Nanobody recognition of the endoribonuclease YoeB

The surface covered in this study belongs to the endoribonuclease YoeB from Lachnospiraceae. It joins exposed loops to a neighboring stretch of β-strands, and it mixes charged side chains, nonpolar patches and accessible backbone. The binder is a nanobody of 121 residues. All structures and binding effects described here come from computation rather than experiment.

Target sequence: MRNLMWQSDAWQEYLEFQSNKTMLKRINLLLKDVMRNGYDASYGKVELLKGDFTGYASIRIDQKNRIIFEADESMVVVIQCGNHYKDH

Starting nanobody: QVQLVESGGGLVQAGDSLRLSCAASGLASLINFMGWFRQAPGREREFVASIIKSKYTTYGTDSVKGRFAISRDNAKNTMYLQMNSLKPEDTAVYYCAARGMGIISKRDIYWGQGTQVTVSS

In silico complex, binder last:
């Protein structure tokens, strides 16, 4: 099982879900699956990103919200957990 | 530090094939992502294909899909782009790109010098 690391902005986005128990439960389920399986996670549709985000992957929380991450054999790094990519 | 060296570019006719190679050296074991981008004169850089490790592949456009195949040999730290059924619109300088994993190196993309691919009709 991979270690989980958070970029600081992604961690702040994650904390905003603490009052939404349904959403938080889904996010935690997706993170656990990514920590086990990396890019092969199956509970959401993993999409490898293109363009300026090439090398990252997205997994859908709902229609508006995504987890953006990258992974190797030892860790998962979450760079976004919420509505939009950061640099907009 | 990572150094990327492309090879395999050249002048070919429409319908021909080429195979591009990108050899990574230095701290190449830190590379998670490798990919190909291309740029024609007067156009924006365009994503062509990427591979994470030797397994997870992504292609840029429908015009590339099915004609190009990316692969990677992690033991040699070398990435390949097999380019089939080449068309004049594939004419560009092709760049190898690589990026390391994690917070420490996430934003640093290493680029090769580029290799010219020219497809005449």
């Amino acid at each position: 099982m991979r270690n989980l690391m958070w970029q600081s902005d992604a961690w702040q986005e994650y904390l905003e879900f603490q009052s939404n128990k349904t959403m938080l439960k889904r996010i935690n389920l997706l993170l656990k699956d990514v920590m086990r399986n990396g890019y092969d996670a199956s509970y959401g549709k993993v999409e490898l990103l293109k363009g300026d985000f090439t090398g990252y992957a997205s997994i859908r929380i709902d229609q508006k919200n995504r987890i953006i991450f990258e992974a190797d054999e030892s860790m998962v790094v979450v760079i976004q957990c919420g509505n939009h990519y950061k640099d907009h | 530090q990572v150094q990327l060296v492309e090879s395999g570019g050249g002048l070919v006719q429409a319908g021909d094939s080429l195979r591009l190679s990108c050899a990574a050296s230095g701290l190449a074991s830190l590379i998670n992502f490798m990919g190909w981008f291309r740029q024609a004169p007067g156009r924006e850089r365009e994503f062509v294909a990427s591979i994470i490790k030797s397994k997870y592949t992504t292609y840029g456009t429908d015009s590339v899909k099915g004609r190009f195949a990316i692969s990677r040999d992690n033991a040699k730290n070398t990435m390949y782009l097999q380019m089939n059924s080449l068309k004049p619109e594939d004419t560009a300088v092709y760049y190898c790109a690589a990026r390391g994993m994690g917070i420490i190196s996430k934003r640093d993309i290493y680029w090769g010098q580029g290799t010219q691919v020219t497809v005449s009709s």

Residues are numbered sequentially along each chain, without an antibody numbering scheme. Each variant is made from the baseline, the best design so far, and is compared with it. The starting nanobody is the first baseline.

1. The mutation p.Tyr59His alters a CDR2 residue whose backbone hydrogen-bonds to target Lys50. In the model, it appears to leave binding about the same, and the baseline stays. A backbone bond need not depend on the side chain, which may explain the tolerance, although the variant yields no reliable pose in which to check this.

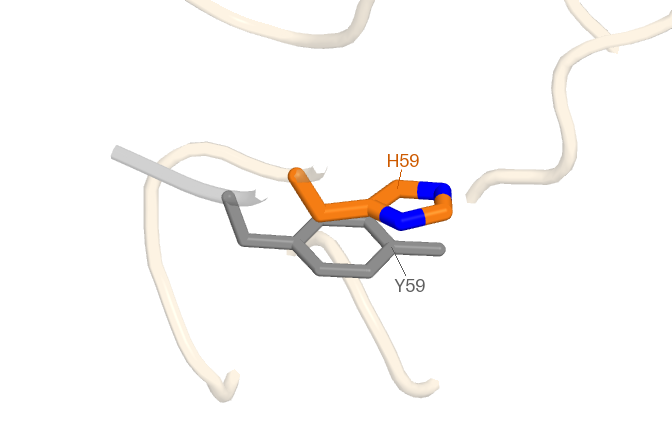
Close-up of p.Tyr59His, with the old side chain gray and the new one orange; target residues, blue in these views, are here too distant to be drawn. Each close-up shows one of several predicted models, with close polar atoms joined by dashes; the discussion ignores those that don't recur across predictions.

2. In p.Ser50Arg, a long cationic side chain replaces a CDR2 serine that only grazes target Thr54. This variant's engagement with the target likely fades, and it is set aside. Its position on the target is uncertain, but arginine may be too large for the space beside the Thr54 loop.

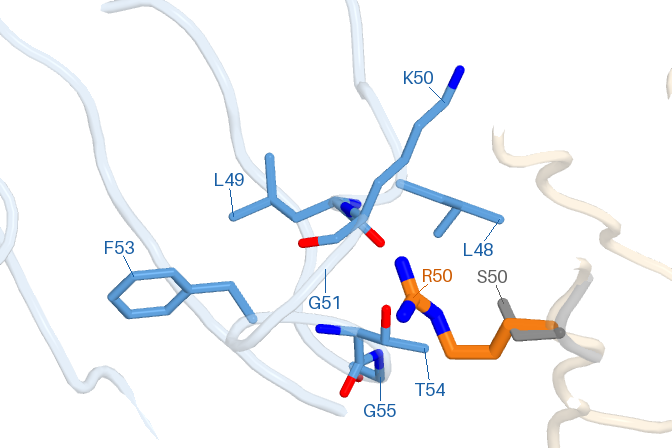
Close-up of p.Ser50Arg, laid onto the earlier design's pose, with target Leu48 to Gly51 and Phe53 to Gly55.

3. The mutation p.Met101Asn changes a CDR3 methionine that lies across target Glu70, Ala71, Asp72, Met75 and Val77. Against the baseline, it is predicted to make the nanobody a poorer binder and is dropped. No dependable pose emerges. A short polar amide is probably a weak substitute where methionine covers nonpolar surface.

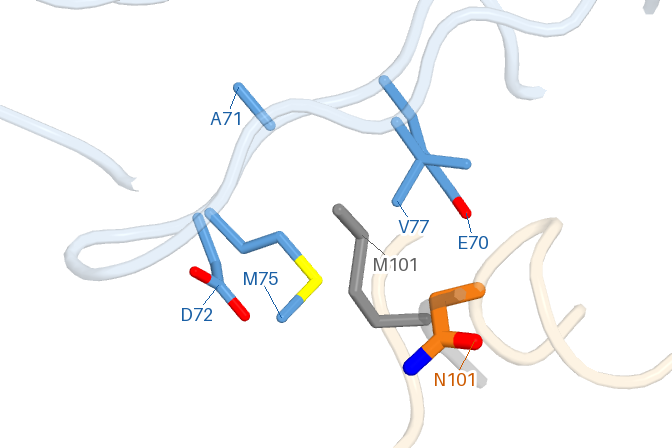
Close-up of p.Met101Asn with target Glu70, Ala71, Asp72, Met75 and Val77.

4. What is modeled next is p.Ser50Glu, again at the serine that brushes target Thr54. It appears to impair binding and is not kept. The complex is too uncertain to read, but since both charges fare badly here, bulk or the cost of burying a charge is a likelier cause than the sign of that charge.

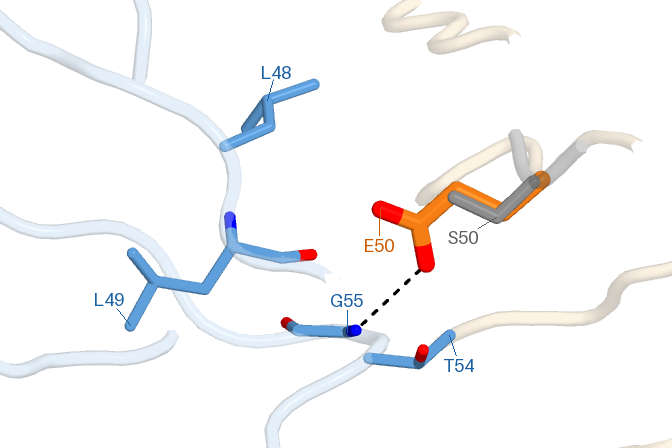
Close-up of p.Ser50Glu with target Leu48, Leu49, Thr54 and Gly55.

5. This variant combines p.Asn32Tyr in CDR1, p.Thr57Ser in CDR2 and p.Gly100His in CDR3. Asn32 hydrogen-bonds to the backbone of target Ala71, while Thr57 and Gly100 lightly touch target Leu48 and Glu70, respectively. Engagement likely weakens, and the baseline stands. With simultaneous changes and no trustworthy pose, the loss cannot be assigned to any one mutation.

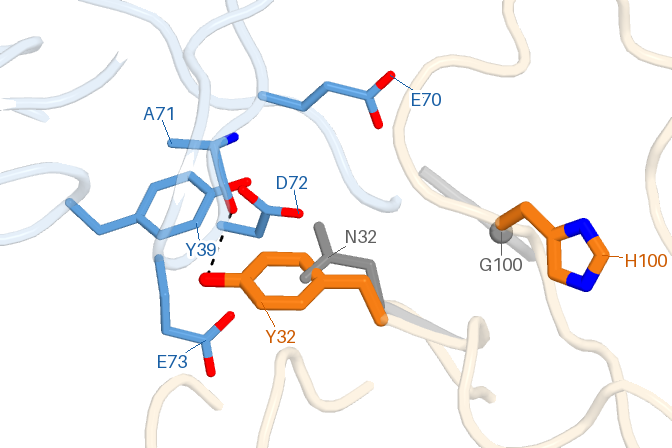
Close-up of p.Asn32Tyr and p.Gly100His with target Tyr39 and Glu70 to Glu73.

6. The mutation p.Met101Tyr puts a phenol ring in place of the methionine covering target Glu70 to Asp72, Met75 and Val77. The predicted result is a poorer binder, which is set aside. The model cannot place it with confidence. Like asparagine, tyrosine brings a polar group, which may be costly to bury against this patch.

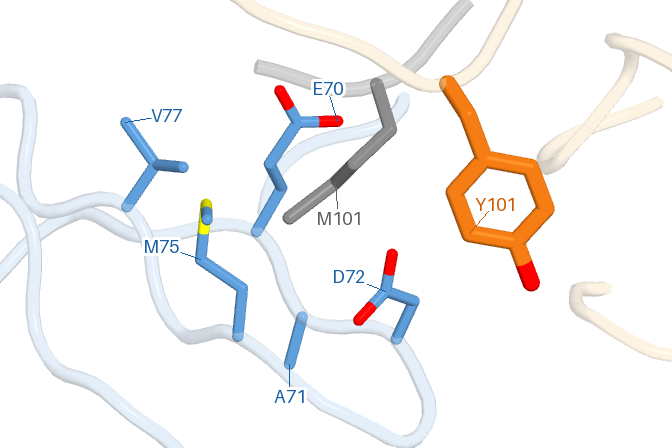
Close-up of p.Met101Tyr with target Glu70, Ala71, Asp72, Met75 and Val77.

7. In p.Arg99Lys, the CDR3 arginine being replaced forms a salt bridge with target Glu70, rests against target Tyr56 and hydrogen-bonds to the backbone of target Thr54. Modeled binding appears essentially unaffected, so the baseline keeps arginine. Lysine retains the salt bridge and the tyrosine contact but loses the hydrogen bond, while some framework and CDR2 contacts change partners. A positive charge on a long stem seems to supply most of what is needed.

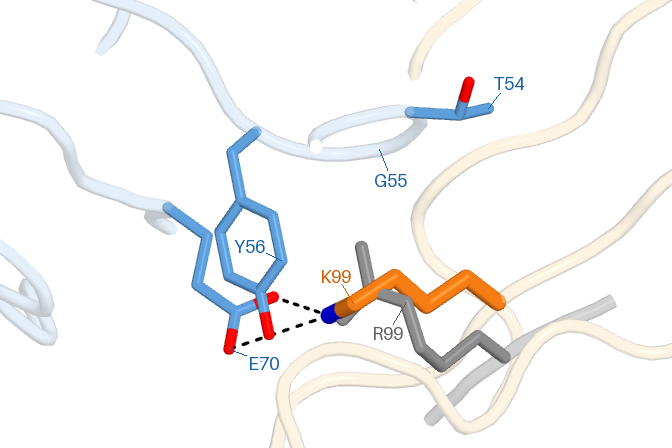
Close-up of p.Arg99Lys with target Thr54, Gly55, Tyr56 and Glu70.

8. The mutation p.Ile103Val shortens a CDR3 side chain that skims target Met5, Gln7 and Val77. Engagement likely remains steady, and the baseline is unchanged. Valine makes no persistent contact, suggesting that the isoleucine's glancing contacts contribute little.

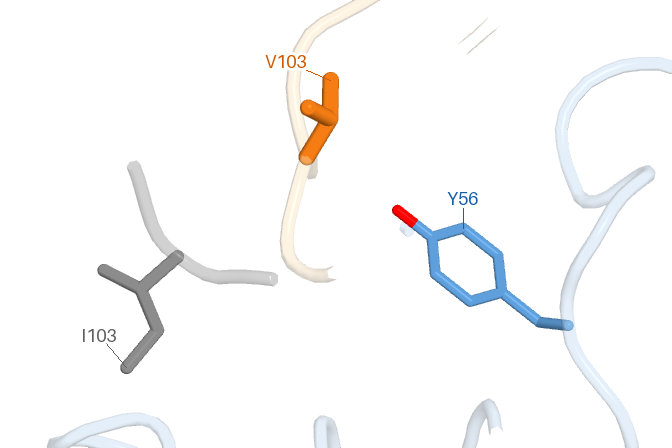
Close-up of p.Ile103Val, with the old binder laid onto the new pose and target Tyr56 drawn.

9. In p.Tyr56Asn, the nanobody gives up a CDR2 tyrosine that lies against target Tyr39 and Asp40 and hydrogen-bonds to the latter. This is predicted to leave it a poorer binder, and the mutation is dropped. No clear pose is found. Asparagine can form hydrogen bonds, but probably lacks the ring's reach and surface.

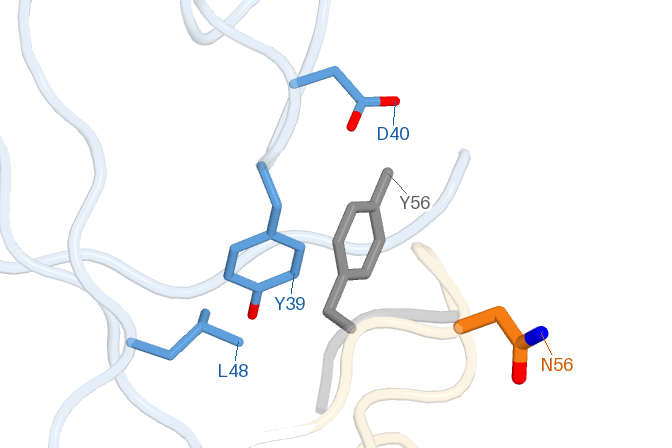
Close-up of p.Tyr56Asn, laid onto the earlier design's pose, with target Tyr39, Asp40 and Leu48.

10. The mutation p.Tyr56Ile offers a purely nonpolar replacement for the same tyrosine, the partner of target Tyr39 and Asp40. It appears to impair modeled binding and is not kept. The pose is again unresolved. Together with the asparagine result, this suggests that the site favors a ring and a hydrogen-bond donor in one side chain.

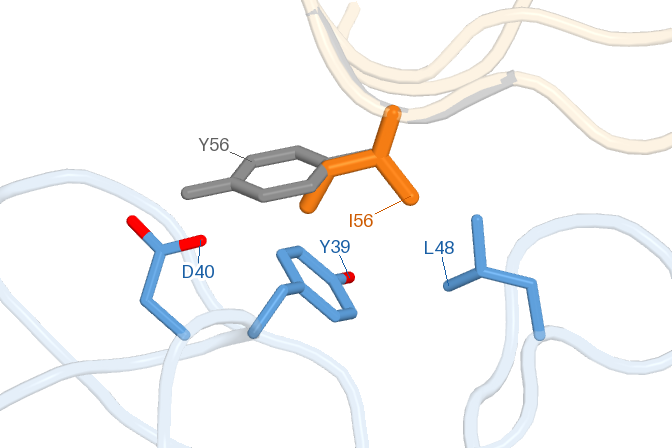
Close-up of p.Tyr56Ile, laid onto the earlier design's pose, with target Tyr39, Asp40 and Leu48.

11. In p.Phe33Val, a small branched side chain replaces the CDR1 ring that meets target Thr54 and Gly55. Engagement likely intensifies by a large margin, and this variant becomes the baseline. Valine keeps both contacts, and nanobody Ser50 now presses against Thr54 and hydrogen-bonds to it. The ring may have been holding the target loop away, so that removing bulk permits a closer fit.

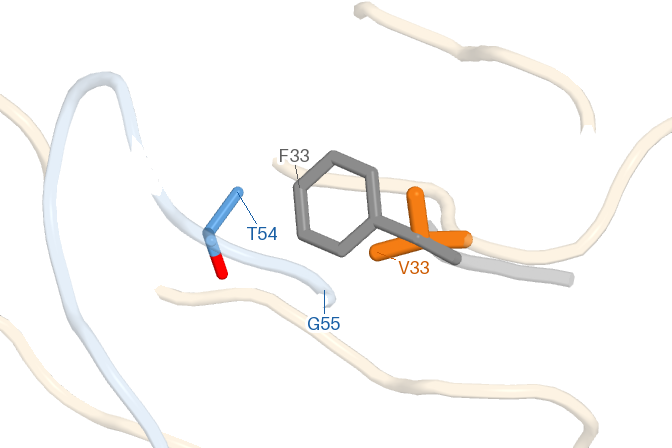
Close-up of p.Phe33Val with target Thr54 and Gly55.

12. The mutation p.Ser50Ala removes the hydroxyl from the serine that now touches and hydrogen-bonds to target Thr54. Against the new baseline, it is predicted to give a poorer binder, so serine stays. Alanine still contacts Thr54, but the hydrogen bond disappears, as does the contact between framework Phe47 and that threonine. In this setting the hydroxyl seems to help seat the loop.

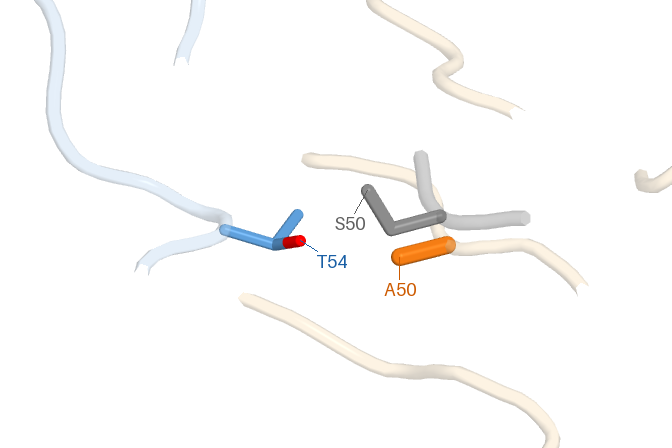
Close-up of p.Ser50Ala with target Thr54.

13. What is modeled here is p.Asn32His, at a CDR1 asparagine that in the current baseline only brushes target Tyr39 and Glu70 to Asp72. It appears to enhance binding and joins p.Phe33Val in the baseline. Histidine forms a hydrogen bond to Tyr39, so the gain plausibly comes from exchanging loose contacts for a defined polar interaction.

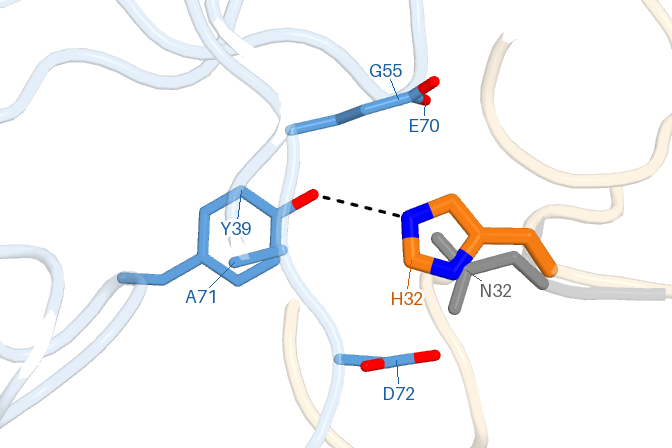
Close-up of p.Asn32His with target Tyr39, Gly55, Glu70, Ala71 and Asp72.

14. This variant carries p.Val33Ile, p.Ser50Tyr and p.Tyr56Lys. Val33 contacts target Thr54 and Gly55, Ser50 bonds to Thr54, and nanobody Tyr56 engages target Tyr39 and Asp40. Engagement likely fades sharply, and the baseline stands. Ile33 and Tyr50 now meet target Phe53 and Gly55, and Tyr50 bonds to the backbone of target Leu49 and Gly55. Lys56 lies against target Tyr39 and Leu48 without bonding to Asp40, and framework Phe47 loses target Lys50 and Thr54. The new contacts apparently fail to repay the lost ones, though no mutation can be blamed individually.

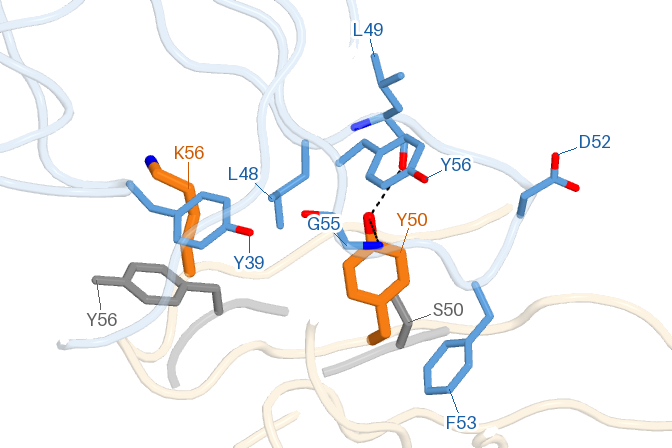
Close-up of p.Ser50Tyr and p.Tyr56Lys with target Tyr39, Leu48, Leu49, Asp52, Phe53, Gly55 and Tyr56.

15. The mutations p.Ser50Arg, p.Tyr56Gln and p.Ile103Val together replace the serine bonded to target Thr54, the tyrosine bonded to target Asp40 and an isoleucine with no lasting contact. The prediction is a far poorer binder, which is set aside. No credible pose is obtained. The earlier single mutations make positions 50 and 56 the likelier sources of the loss, but this variant does not separate them.

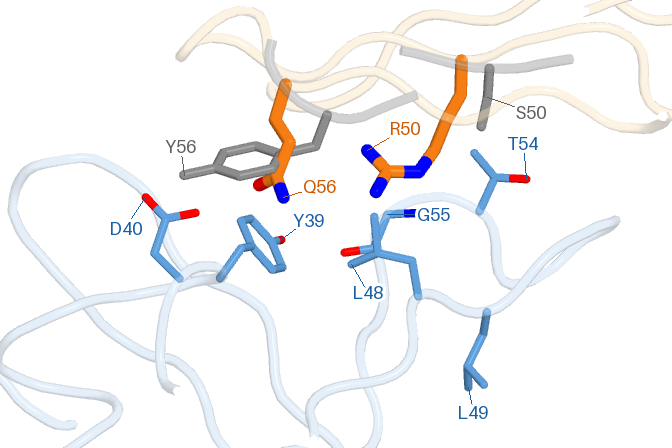
Close-up of p.Ser50Arg and p.Tyr56Gln with target Tyr39, Asp40, Leu48, Leu49, Thr54 and Gly55.

16. Here p.Thr57Tyr, p.Tyr59Trp and p.Gly102Arg each add bulk. Thr57 grazes target Leu48, while Tyr59 and Gly102 bond through their backbones to target Lys50 and Glu70, respectively. Modeled binding appears severely impaired, and none is kept. Tyr57 meets target Leu48, Trp59 meets target Lys50 and Gly51, and Arg102 keeps the Glu70 bond while reaching target Tyr56 and Ile79. However, the pose shifts: Val33 loses target Gly55, Phe47 loses target Thr54, and Ser50 loses its bond to that threonine. Contacts gained at the edges probably come at the expense of the central fit.

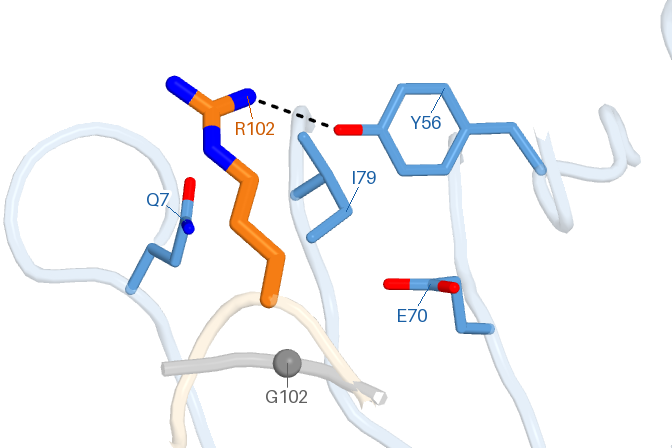
Close-up of p.Gly102Arg with target Gln7, Tyr56, Glu70 and Ile79.

17. The mutation p.Ser105Gly removes a CDR3 side chain that has no stable contact with the target. Engagement likely remains steady, and the baseline keeps serine. Glycine makes only a faint contact with target Gln7, consistent with a peripheral position.

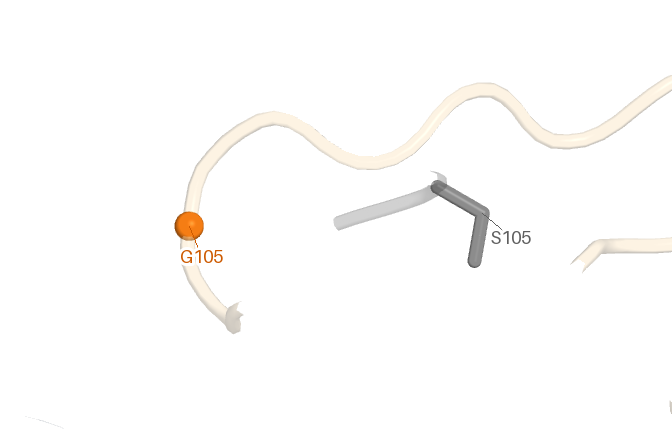
Close-up of p.Ser105Gly, with the old binder laid onto the new pose and no target residue near enough to be drawn.

18. This variant combines p.Thr58Asn in CDR2 with p.Met101Phe and p.Asp108Leu in CDR3. Thr58 rests against target Lys50, Met101 covers target Glu70 to Asp72, Met75 and Val77, and Asp108 has no regular partner. The set is predicted to make a better binder and becomes the baseline. Asn58 hydrogen-bonds to the backbone of target Leu48 and Leu49 and touches Leu48 and Lys50. Phe101 covers the same patch as methionine, without tyrosine's hydroxyl. Leu108 reaches target Thr54, while Ser50 loses its contacts there. Backbone bonding and nonpolar coverage plausibly outweigh that loss, but the credit belongs to the set.

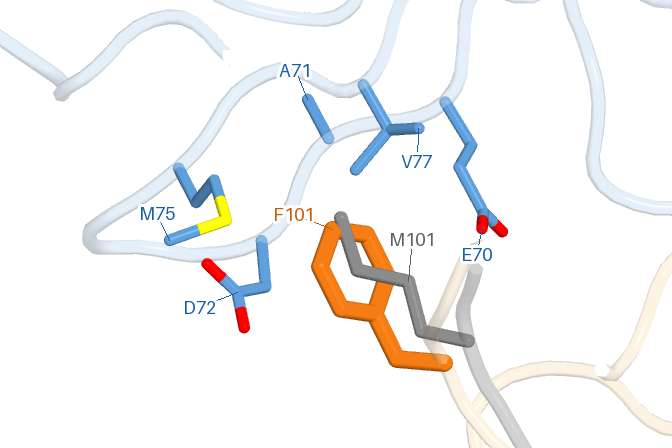
Close-up of p.Met101Phe with target Glu70, Ala71, Asp72, Met75 and Val77.

The best design overall carries p.Asn32His, p.Phe33Val, p.Thr58Asn, p.Met101Phe and p.Asp108Leu. It is predicted to bind far better than the starting nanobody, with moderate confidence in the modeled interface.

Final nanobody: QVQLVESGGGLVQAGDSLRLSCAASGLASLIHVMGWFRQAPGREREFVASIIKSKYTNYGTDSVKGRFAISRDNAKNTMYLQMNSLKPEDTAVYYCAARGFGIISKRLIYWGQGTQVTVSS

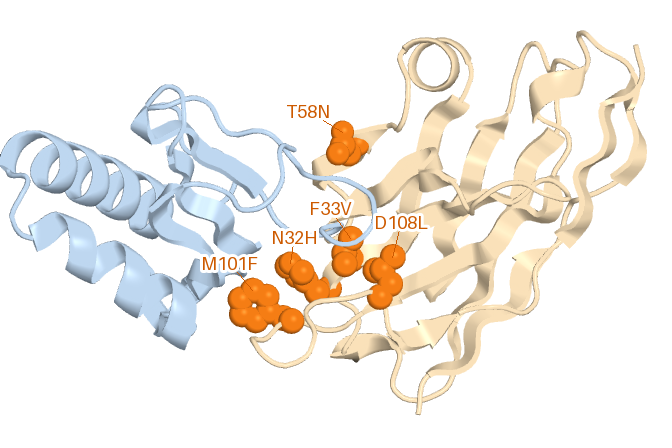
The whole final complex, with the target pale blue, the nanobody pale orange and the side chains that differ from the start shown as orange spheres.

The predictions favor a close, uncrowded fit around the target loop from Leu48 to Gly55. Valine suits nanobody position 33 far better than phenylalanine, and framework Phe37 and Phe47 help cover the loop. Position 50 favors serine over alanine or long charged residues, although its bond to Thr54 is absent from the final model. Asn58 and the backbones of Tyr59 and Gly60 supply hydrogen bonds along this loop.

At target Tyr39 and Asp40, the predictions favor histidine at nanobody position 32 and tyrosine at 56, accompanied by Ile52 and a salt bridge from Lys55. On the strands, target Glu70 pairs with a cation at position 99, either arginine or lysine, and with the backbone of Gly102. The patch around target Met75 and Val77 calls for a large nonpolar residue at 101: methionine, or phenylalanine, which was tested only together with Asn58 and Leu108. Positions 103 and 105 tolerate the small changes tried. The models argue against polar groups at 101, loss of the tyrosine at 56, and added bulk that gains outlying contacts while unseating the Thr54 loop.